Nanobody designs against a bacterial Mrr-like domain protein

The target is a bacterial restriction system protein containing an Mrr-like N-terminal domain.

Target sequence: MIDKEPTTVQAAFEILLEEMETEIEVINQSGAKAFAARNYDAARAVLERADQVTTVREKLAALRTEWEKLAPVVSSNGTGAKKNGSHDLSRLQRGIRTRETSYFKPILQVLNQMGGVGDMAEVLERIPKLMKGTLTDVDFEPLATNSEVPRWWNTAQWAQSAMVQAGLLKSDSPRGVWEMTEAGHKLIAEFAS

Starting nanobody, numbered sequentially along the chain: QVQLQESGGGLVQAGGSLRLSCAASGTTDGILVMGWYRQAPGKERELVAGIVSSGSTVYADSVKGRFTISRDNAKNTVYLQMNSLKPEDTAVYYCAVIQLDPDDPDILLLYWGQGTQVTVSS

Modelled complex:
Amino acid sequence: MIDKEPTTVQAAFEILLEEMETEIEVINQSGAKAFAARNYDAARAVLERADQVTTVREKLAALRTEWEKLAPVVSSNGTGAKKNGSHDLSRLQRGIRTRETSYFKPILQVLNQMGGVGDMAEVLERIPKLMKGTLTDVDFEPLATNSEVPRWWNTAQWAQSAMVQAGLLKSDSPRGVWEMTEAGHKLIAEFAS
Amino acid sequence: QVQLQESGGGLVQAGGSLRLSCAASGTTDGILVMGWYRQAPGKERELVAGIVSSGSTVYADSVKGRFTISRDNAKNTVYLQMNSLKPEDTAVYYCAVIQLDPDDPDILLLYWGQGTQVTVSS
């Protein structure tokens, strides 16, 4: 039934989540630089900062879910008039990405086809075909922090992080390797039934 | 959308038992997994136990033999029976549901409860 654009509040959540992910990536790049320069005190401080900001992002994603549980306010307020310049988000807006929750099933499907484990690059290479009807031109725009990769690569990696927290993917995999847990295997078996 | 109502948390002495319940309401068609997670202060959230729609279960190694997950399909309710509780089990326990999106079965939706505190005193 519903063929709708996100509400202003839903759009604001997605914008803020993606901006926080950008901040985390900048922090991560700073940490890698400090580590490469053997400035280990700086690298540890940056790691603590990255962990703190990631925790705040997780709380924001939880608040998004809290917001979505509320009954929609469906009425017009009768104020209808829109003041120029008071809600201008155009300078911050790069279009609204596909939400990370849309990647959960495709990631499980790809990993299942690969025997339950796969290199991140190989998993991501297979994603666009499975998500053909879901990804939009916005998702293929260059990532703000790395113009060599599209925005959907970043979103898929955050989806993987959420799946680790949900216990569907392992938390102790080697860097750049994604692995399903027993729970992930049992979940994907339910798709066949 | 799915709404989750958790209950059963509280304070208990080591060796004691608690039973958590989580009732799912709203649009519950397509629920594939119901599960319990926990997060202790300073630690990451971890899966404690899950049950899929076919009845198969998973457990964290730390709770095997002490905790039992079950579900009542008629009530769309999942239970976690926690026996032989240890101080290490102290955490906020969250119910979660994984559902196929009713509008697009290619999408998985993950819903979290608000959490219920379990405190095990020595």
């Amino acid at each position: 039934m519903i063929d709708k654009e996100p509400t202003t509040v839903q759009a604001a959540f997605e914008i803020l989540l993606e901006e926080m992910e950008t901040e985390i990536e900048v922090i991560n790049q700073s940490g890698a630089k400090a580590f490469a320069a053997r400035n280990y005190d700086a690298a540890r401080a940056v790691l603590e900062r990255a962990d703190q900001v990631t925790t705040v992002r997780e709380k924001l994603a939880a608040l998004r879910t809290e917001w979505e549980k509320l009954a929609p306010v469906v009425s017009s307020n009768g104020t209808g008039a829109k003041k120029n310049g008071s809600h201008d988000l155009s300078r911050l807006q790069r279009g609204i990405r596909t939400r990370e929750t849309s990647y959960f099933k495709p990631i499980l499907q790809v990993l299942n086809q690969m025997g339950g484990v796969g290199d991140m690059a190989e998993v991501l290479e297979r994603i666009p075909k499975l998500m053909k009807g879901t990804l939009t031109d916005v998702d293929f725009e260059p990532l703000a922090t790395n113009s060599e990769v599209p925005r959907w690569w970043n979103t898929a990696q955050w989806a993987q992080s959420a799946m680790v927290q949900a216990g569907l993917l392992k938390s102790d995999s080697p860097r750049g390797v994604w692995e399903m847990t027993e729970a992930g295997h049992k979940l994907i078996a339910e798709f066949a039934s | 959308q799915v709404q989750l109502q958790e209950s059963g948390g509280g304070l208990v002495q080591a060796g004691g038992s608690l039973r958590l319940s989580c009732a799912a309401s709203g649009t519950t068609d397509g629920i594939l997994v119901m599960g319990w997670y926990r997060q202790a202060p300073g630690k990451e959230r971890e899966l404690v136990a899950g049950i899929v729609s076919s009845g198969s279960t998973v457990y964290a190694d730390s709770v095997k033999g002490r905790f039992t997950i079950s579900r009542d399909n008629a009530k769309n309710t999942v239970y976690l029976q926690m026996n032989s509780l240890k101080p290490e089990d102290t955490a906020v326990y969250y119910c979660a549901v994984i559902q196929l999106d009713p509008d697009d079965p290619d999408i998985l939706l993950l819903y979290w409860g608000q959490g219920t505190q379990v405190t095990v005193s020595s």

All structures and outcomes here are computed predictions, with nothing measured in an assay.

Design 1 changes the starting nanobody in CDR3, with D to Y at position 106 and L to E at position 108. D106 forms a salt bridge with target K105, and binder L108 rests against target F104, K105 and F191. When both substitutions are applied, predicted binding weakens sharply, and the starting nanobody remains the current lead. The variant has no reliable placement on the target. A charge facing two aromatic rings is plausibly costly, but either substitution could be responsible.

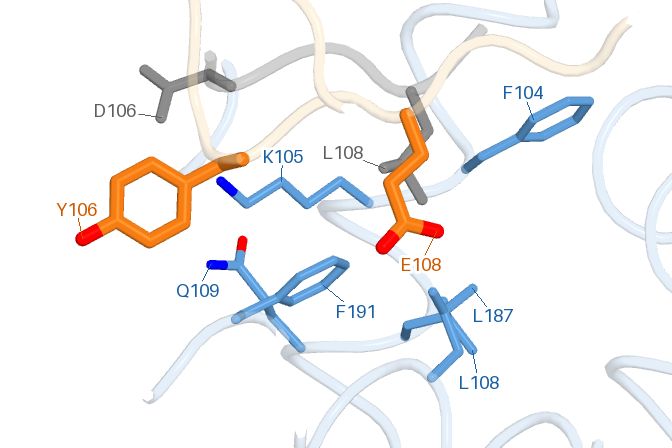
D to Y at position 106 and L to E at position 108, overlaid on the earlier pose near target F104, K105 and F191, with old side chains gray, new ones orange and target residues blue. Here and below, any dashes link polar atoms that lie close in one sampled model; the text goes by what most predictions agree on, which may be fewer bonds.

Design 2 substitutes D to W at position 106, replacing the partner of target K105. Its predicted affinity trails that of the current lead by a wide margin. No convincing complex emerges, which could reflect either the missing charge or the bulk of the indole.

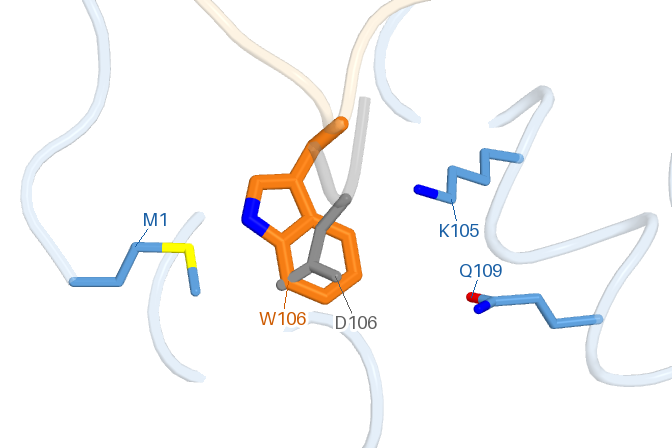
D to W at position 106, with target M1, K105 and Q109.

Design 3 pairs T to P at position 57 with L to D at position 108. T57, in CDR2, grazes target E182 and K186, while binder L108 covers target F104, K105 and F191. This binder is expected to bind far less avidly than the current lead. Its position on the target is uncertain. Aspartate is a poor match for aromatic surface and proline may distort CDR2, but their effects cannot be separated.

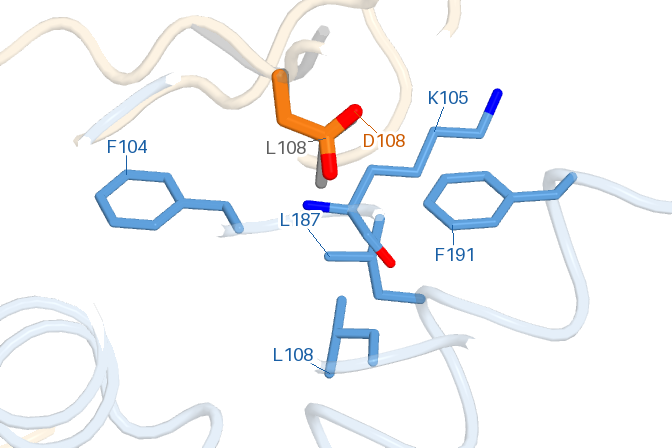
L to D at position 108, overlaid on the earlier pose near target F104, K105 and F191.

Design 4 substitutes L to W at position 32, where the CDR1 leucine lies against target L187 and F191. Should this be adopted, the target is predicted to be held much more weakly. The model finds no dependable arrangement, perhaps because tryptophan is too large for the space.

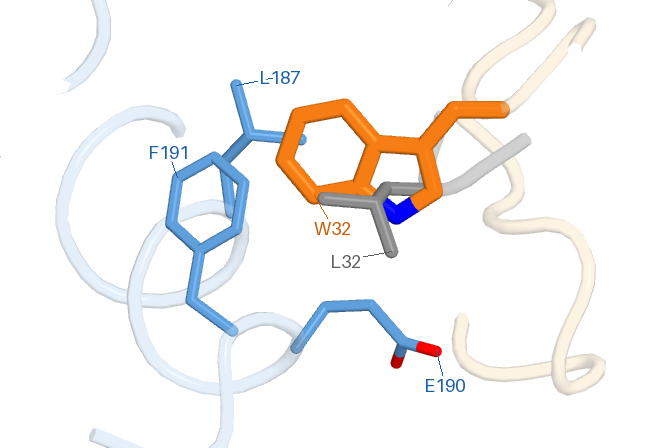
L to W at position 32, with target L187, E190 and F191.

Design 5 substitutes L to S at position 32, the same contact with target L187 and F191. Bearing this substitution, the binder is predicted to bind far less strongly. Again the docking is unresolved. With both a larger and a smaller residue losing, the site seems to need a nonpolar side chain of about leucine's size.

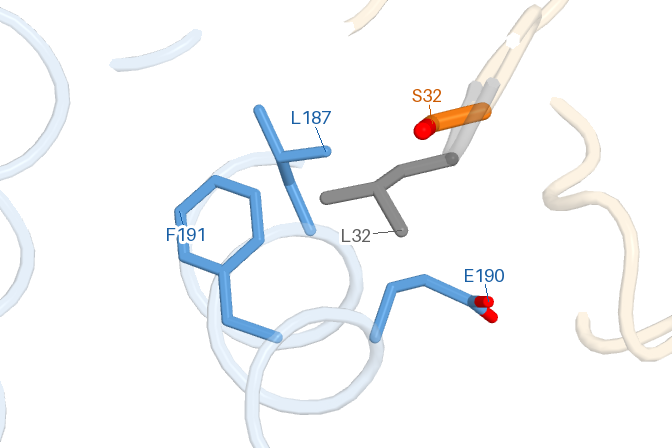
L to S at position 32, with target L187, E190 and F191.

Design 6 substitutes V to I at position 58, where the CDR2 valine sits against target E182, A183 and K186. With this change, predicted binding persists about unchanged, and the current lead stays. I58 keeps the contacts with target A183 and K186 but not E182, so the extra carbon appears to add little. The salt bridge from binder D106 to target K105 also disappears, suggesting that it is dispensable.

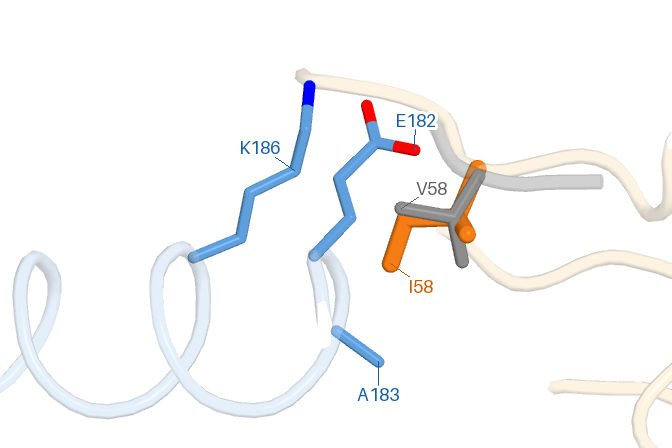
V to I at position 58, with target E182, A183 and K186.

Design 7 makes D to Y at position 106 on its own, replacing the aspartate that pairs with target K105. The computed affinity falls far short of the current lead's. No trustworthy pose results, so this substitution alone could account for design 1. Since design 6 tolerates losing the salt bridge, the likelier problem is that a large aromatic residue disturbs this part of the loop.

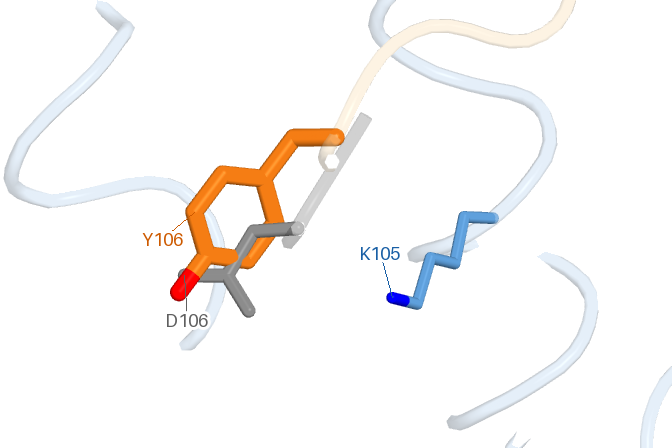
D to Y at position 106, with target K105.

Design 8 substitutes L to Y at position 108, where the leucine meets target F104, K105 and F191. The binder is expected to bind much less avidly than the current lead. It cannot be placed with any certainty. Together with the acidic variants, this suggests that the patch prefers a compact, wholly nonpolar side chain.

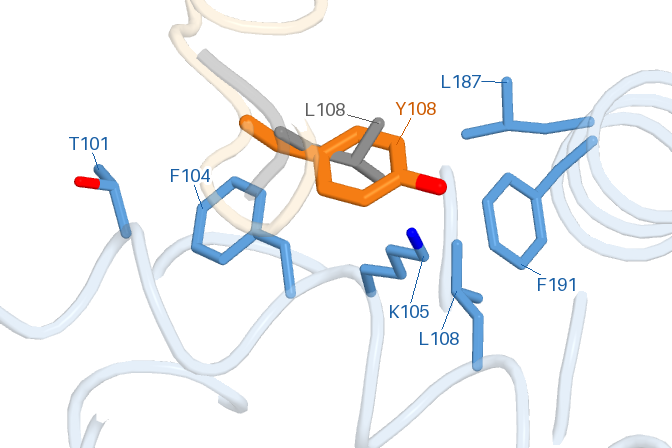
L to Y at position 108, with target F104, K105 and F191.

Design 9 combines D to N at position 104 with P to S at position 105, both in CDR3. D104 has no lasting contact with the target, and P105 hydrogen bonds through its backbone to target K105. With the pair adopted, the target is predicted to be held more tightly, and this design becomes the current lead. N104 still makes no stable contact, S105 keeps the backbone bond, and binder D106 loses its salt bridge. These contacts do not explain the gain. A freer or less acidic loop may contribute, though neither substitution can be credited alone.

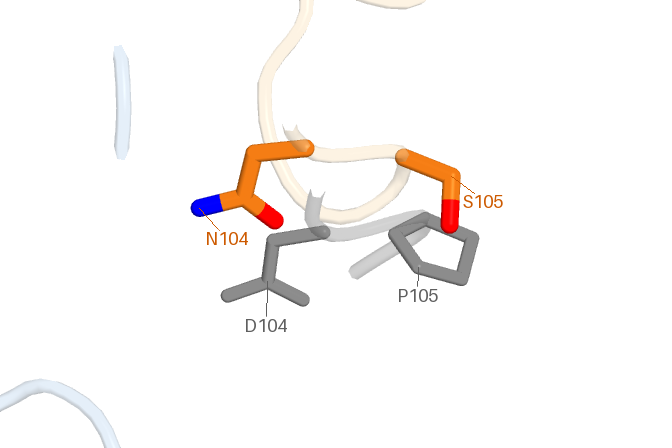
D to N at position 104 and P to S at position 105, with no target residue close enough to be drawn.

Design 10 substitutes L to E at position 100, where the CDR3 leucine only brushes target K105 and F191. Bearing this substitution, the binder is predicted to bind more strongly, and it takes over as the current lead. E100 forms a salt bridge with target K105, while binder S56 shifts from packing against target K186 to hydrogen bonding with it. The gain probably comes from exchanging a marginal nonpolar contact for a well-placed charge pair.

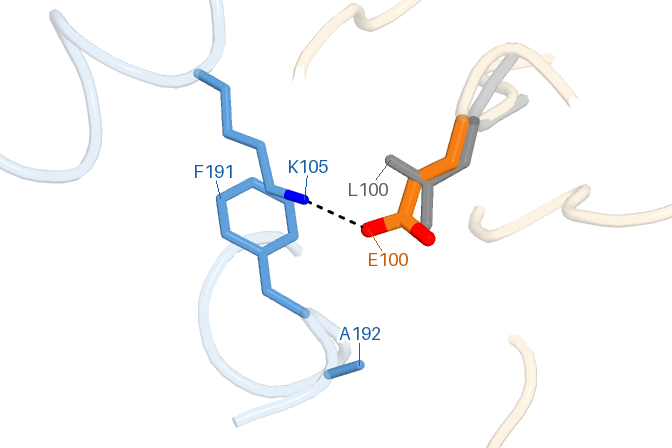
L to E at position 100, with target K105, F191 and A192.

Design 11 combines L to Y at position 32 with S to T at position 56. L32 now rests on target L187, E190 and F191, and S56 hydrogen bonds to target K186. When both are applied, modelled binding weakens greatly, and the current lead is kept. No well-defined complex forms. The earlier losses at position 32 make tyrosine the likelier cause, although threonine is not tested alone.

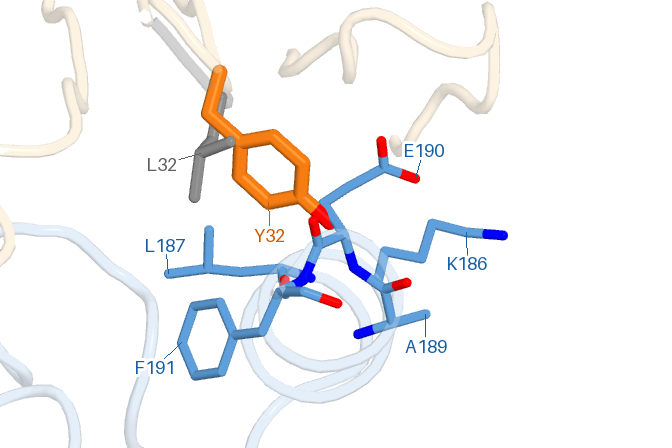
L to Y at position 32, overlaid on the earlier pose near target L187, E190 and F191.

Design 12 combines S to L at position 53 with L to Y at position 110. S53, in CDR2, hydrogen bonds to target E190, and L110, in CDR3, lightly contacts target A166. The predicted affinity is far below that of the current lead. Y110 settles against target F104 and A166, but L53 only skims target E190. Losing a hydrogen bond to that carboxylate may outweigh the added packing, or the tyrosine may carry its own cost.

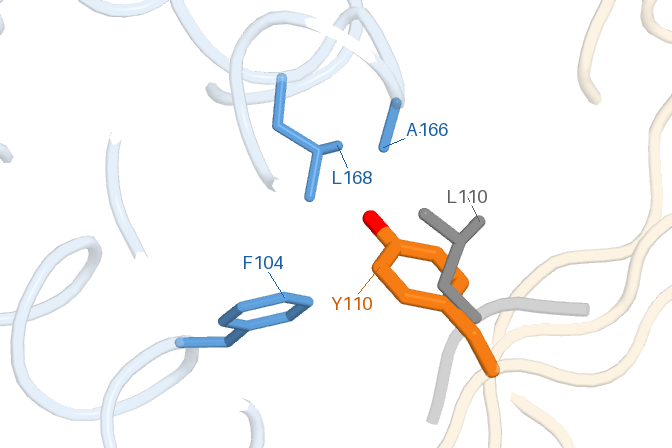
L to Y at position 110, with target F104, A166 and L168.

Design 13 substitutes V to F at position 33, where the CDR1 valine leans on target L187. This binder is expected to bind more avidly than the current lead and replaces it. F33 itself makes only glancing contact with target A183 and L187, but binder L110 now sits firmly against target A166, and binder Y111 against target T65. The benefit may therefore be indirect, with the ring adjusting how CDR3 is seated.

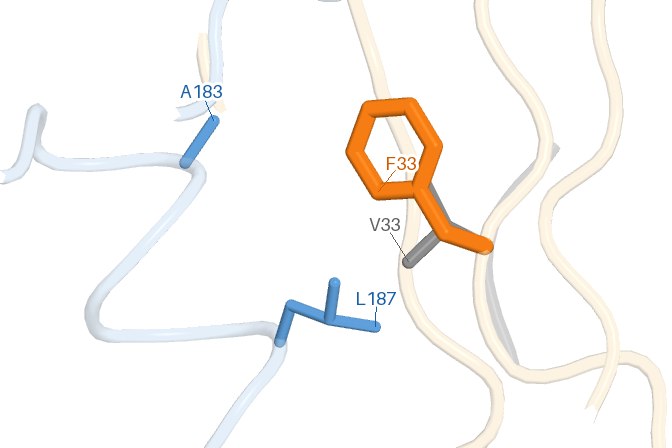
V to F at position 33, with target A183 and L187.

Design 14 substitutes V to K at position 58, the contact with target E182, A183 and K186. Should this be adopted, the target is predicted to be held far more weakly, so design 13 stays. K58 forms a salt bridge with target E182 and still lies along target K186, but leaves target A183. Elsewhere, binder L110 gains target F104 and binder I107 loses target T101. Valine and isoleucine both cover target A183, so that nonpolar fit may matter more than an ion pair, especially one that brings a positive charge close to target K186.

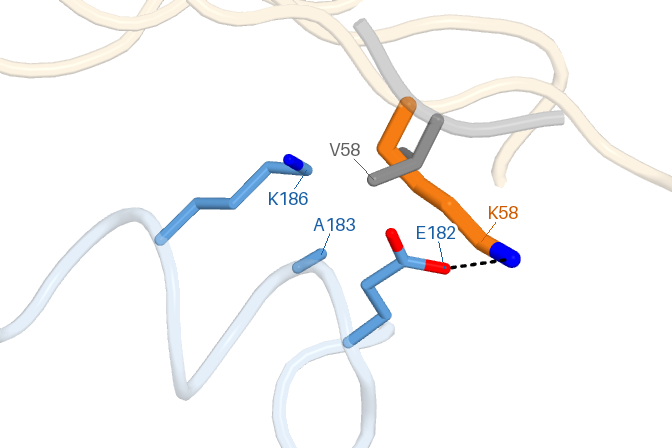
V to K at position 58, with target E182, A183 and K186.

Design 15 combines S to A at position 105 with I to V at position 107. S105 has the backbone bond to target K105, and I107 rests on target T101. Bearing both substitutions, the binder is predicted to bind with about unchanged strength, and they are not carried forward. Both contacts survive, suggesting that neither the serine hydroxyl nor the extra carbon of isoleucine is essential.

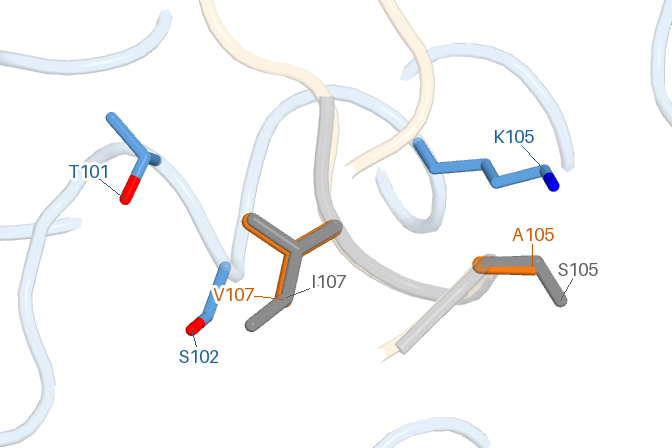
S to A at position 105 and I to V at position 107, with target T101, S102 and K105.

Design 16 combines F to P at position 33 with L to R at position 110. F33 lightly touches target A183 and L187, and L110 lies against target A166. When these are applied, predicted binding weakens severely. The binder has no credible docked position. Proline could disrupt the CDR1 backbone and arginine brings charge to a nonpolar contact, so either might be the cause.

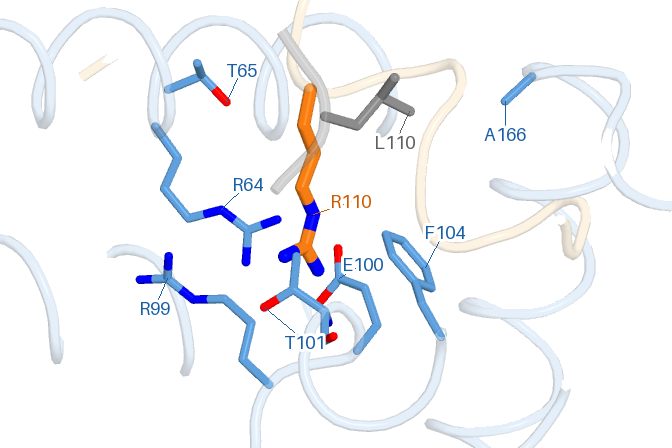
L to R at position 110, overlaid on the earlier pose near target R64, F104 and A166.

Design 17 combines F to R at position 33 with E to L at position 100. F33 grazes target A183 and L187, while binder E100 pairs with target K105 and now also hydrogen bonds to the backbone of target A192. The predicted affinity trails that of the current lead. L100 merely rests against target K105, and R33 brushes target A166, L168, A183 and L187. Binder T57 gains a backbone bond to target K186, but binder I107, L110 and Y111 lose their packing. Removing two earlier gains plausibly explains the decline, though the share of each is unknown.

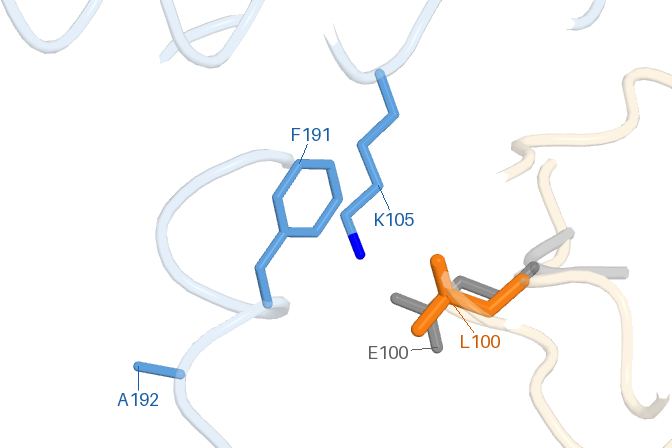
E to L at position 100, with target K105, F191 and A192.

Design 18 substitutes S to V at position 56, where the serine in the current lead lies against target K186 without a hydrogen bond. The binder is expected to bind about as avidly as the current lead, which is retained. V56 makes the same contact, so a hydroxyl seems optional here.

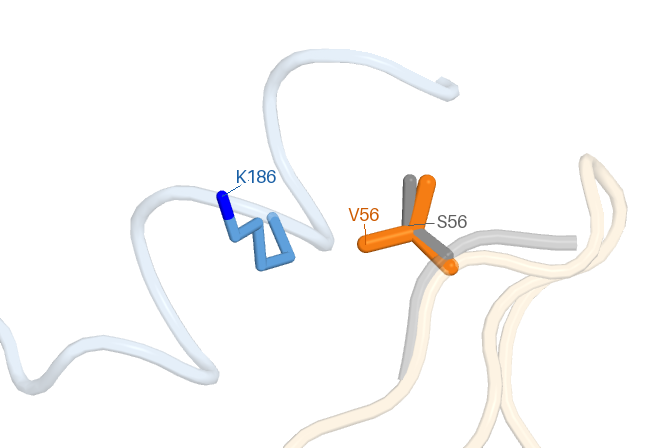
S to V at position 56, with target K186.

The best overall is design 13, which carries V to F at position 33, L to E at position 100, D to N at position 104 and P to S at position 105. It is predicted to bind far better than the starting nanobody, with a confidently modelled interface.

Final sequence: QVQLQESGGGLVQAGGSLRLSCAASGTTDGILFMGWYRQAPGKERELVAGIVSSGSTVYADSVKGRFTISRDNAKNTVYLQMNSLKPEDTAVYYCAVIQEDPDNSDILLLYWGQGTQVTVSS

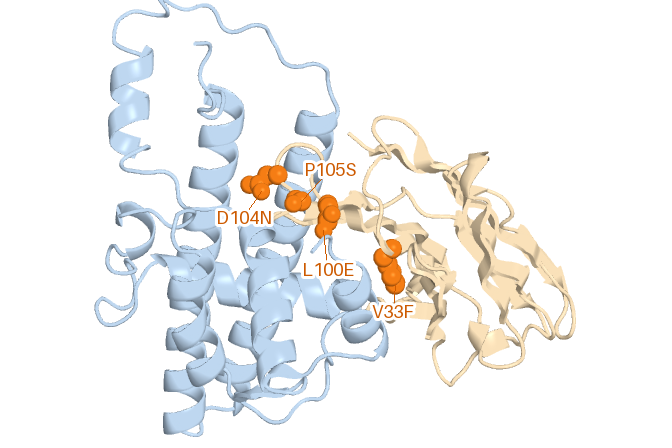
The whole final complex, with the target pale blue, the binder pale orange and the side chains that differ from the start as orange spheres.

The predictions favor a binder that covers this largely helical site with closely fitted nonpolar side chains. Leucine is preferred at binder positions 32 and 108, against target L187 and F191 and against target F104 and F191, respectively. Valine or isoleucine suits position 58 over target A183, and phenylalanine at position 33 appears to help CDR3 settle. Binder I98 covers target L168 and L187, while Y37, L110 and W112 gather around target A166, although positions 37, 98 and 112 are untested.

Among polar contacts, the predictions favor glutamate at binder position 100 for target K105, and are consistent with keeping S53 and S54 as hydrogen bond partners for target E190. Binder positions 56, 105 and 107 tolerate the modest changes in designs 15 and 18. The changes to avoid are aromatics at positions 32, 106 and 108, serine at position 32 and lysine at position 58. Acids at position 108, proline at 33 or 57, leucine at 53, arginine at 33, and tyrosine or arginine at 110 are also suspect, but appear only in combinations.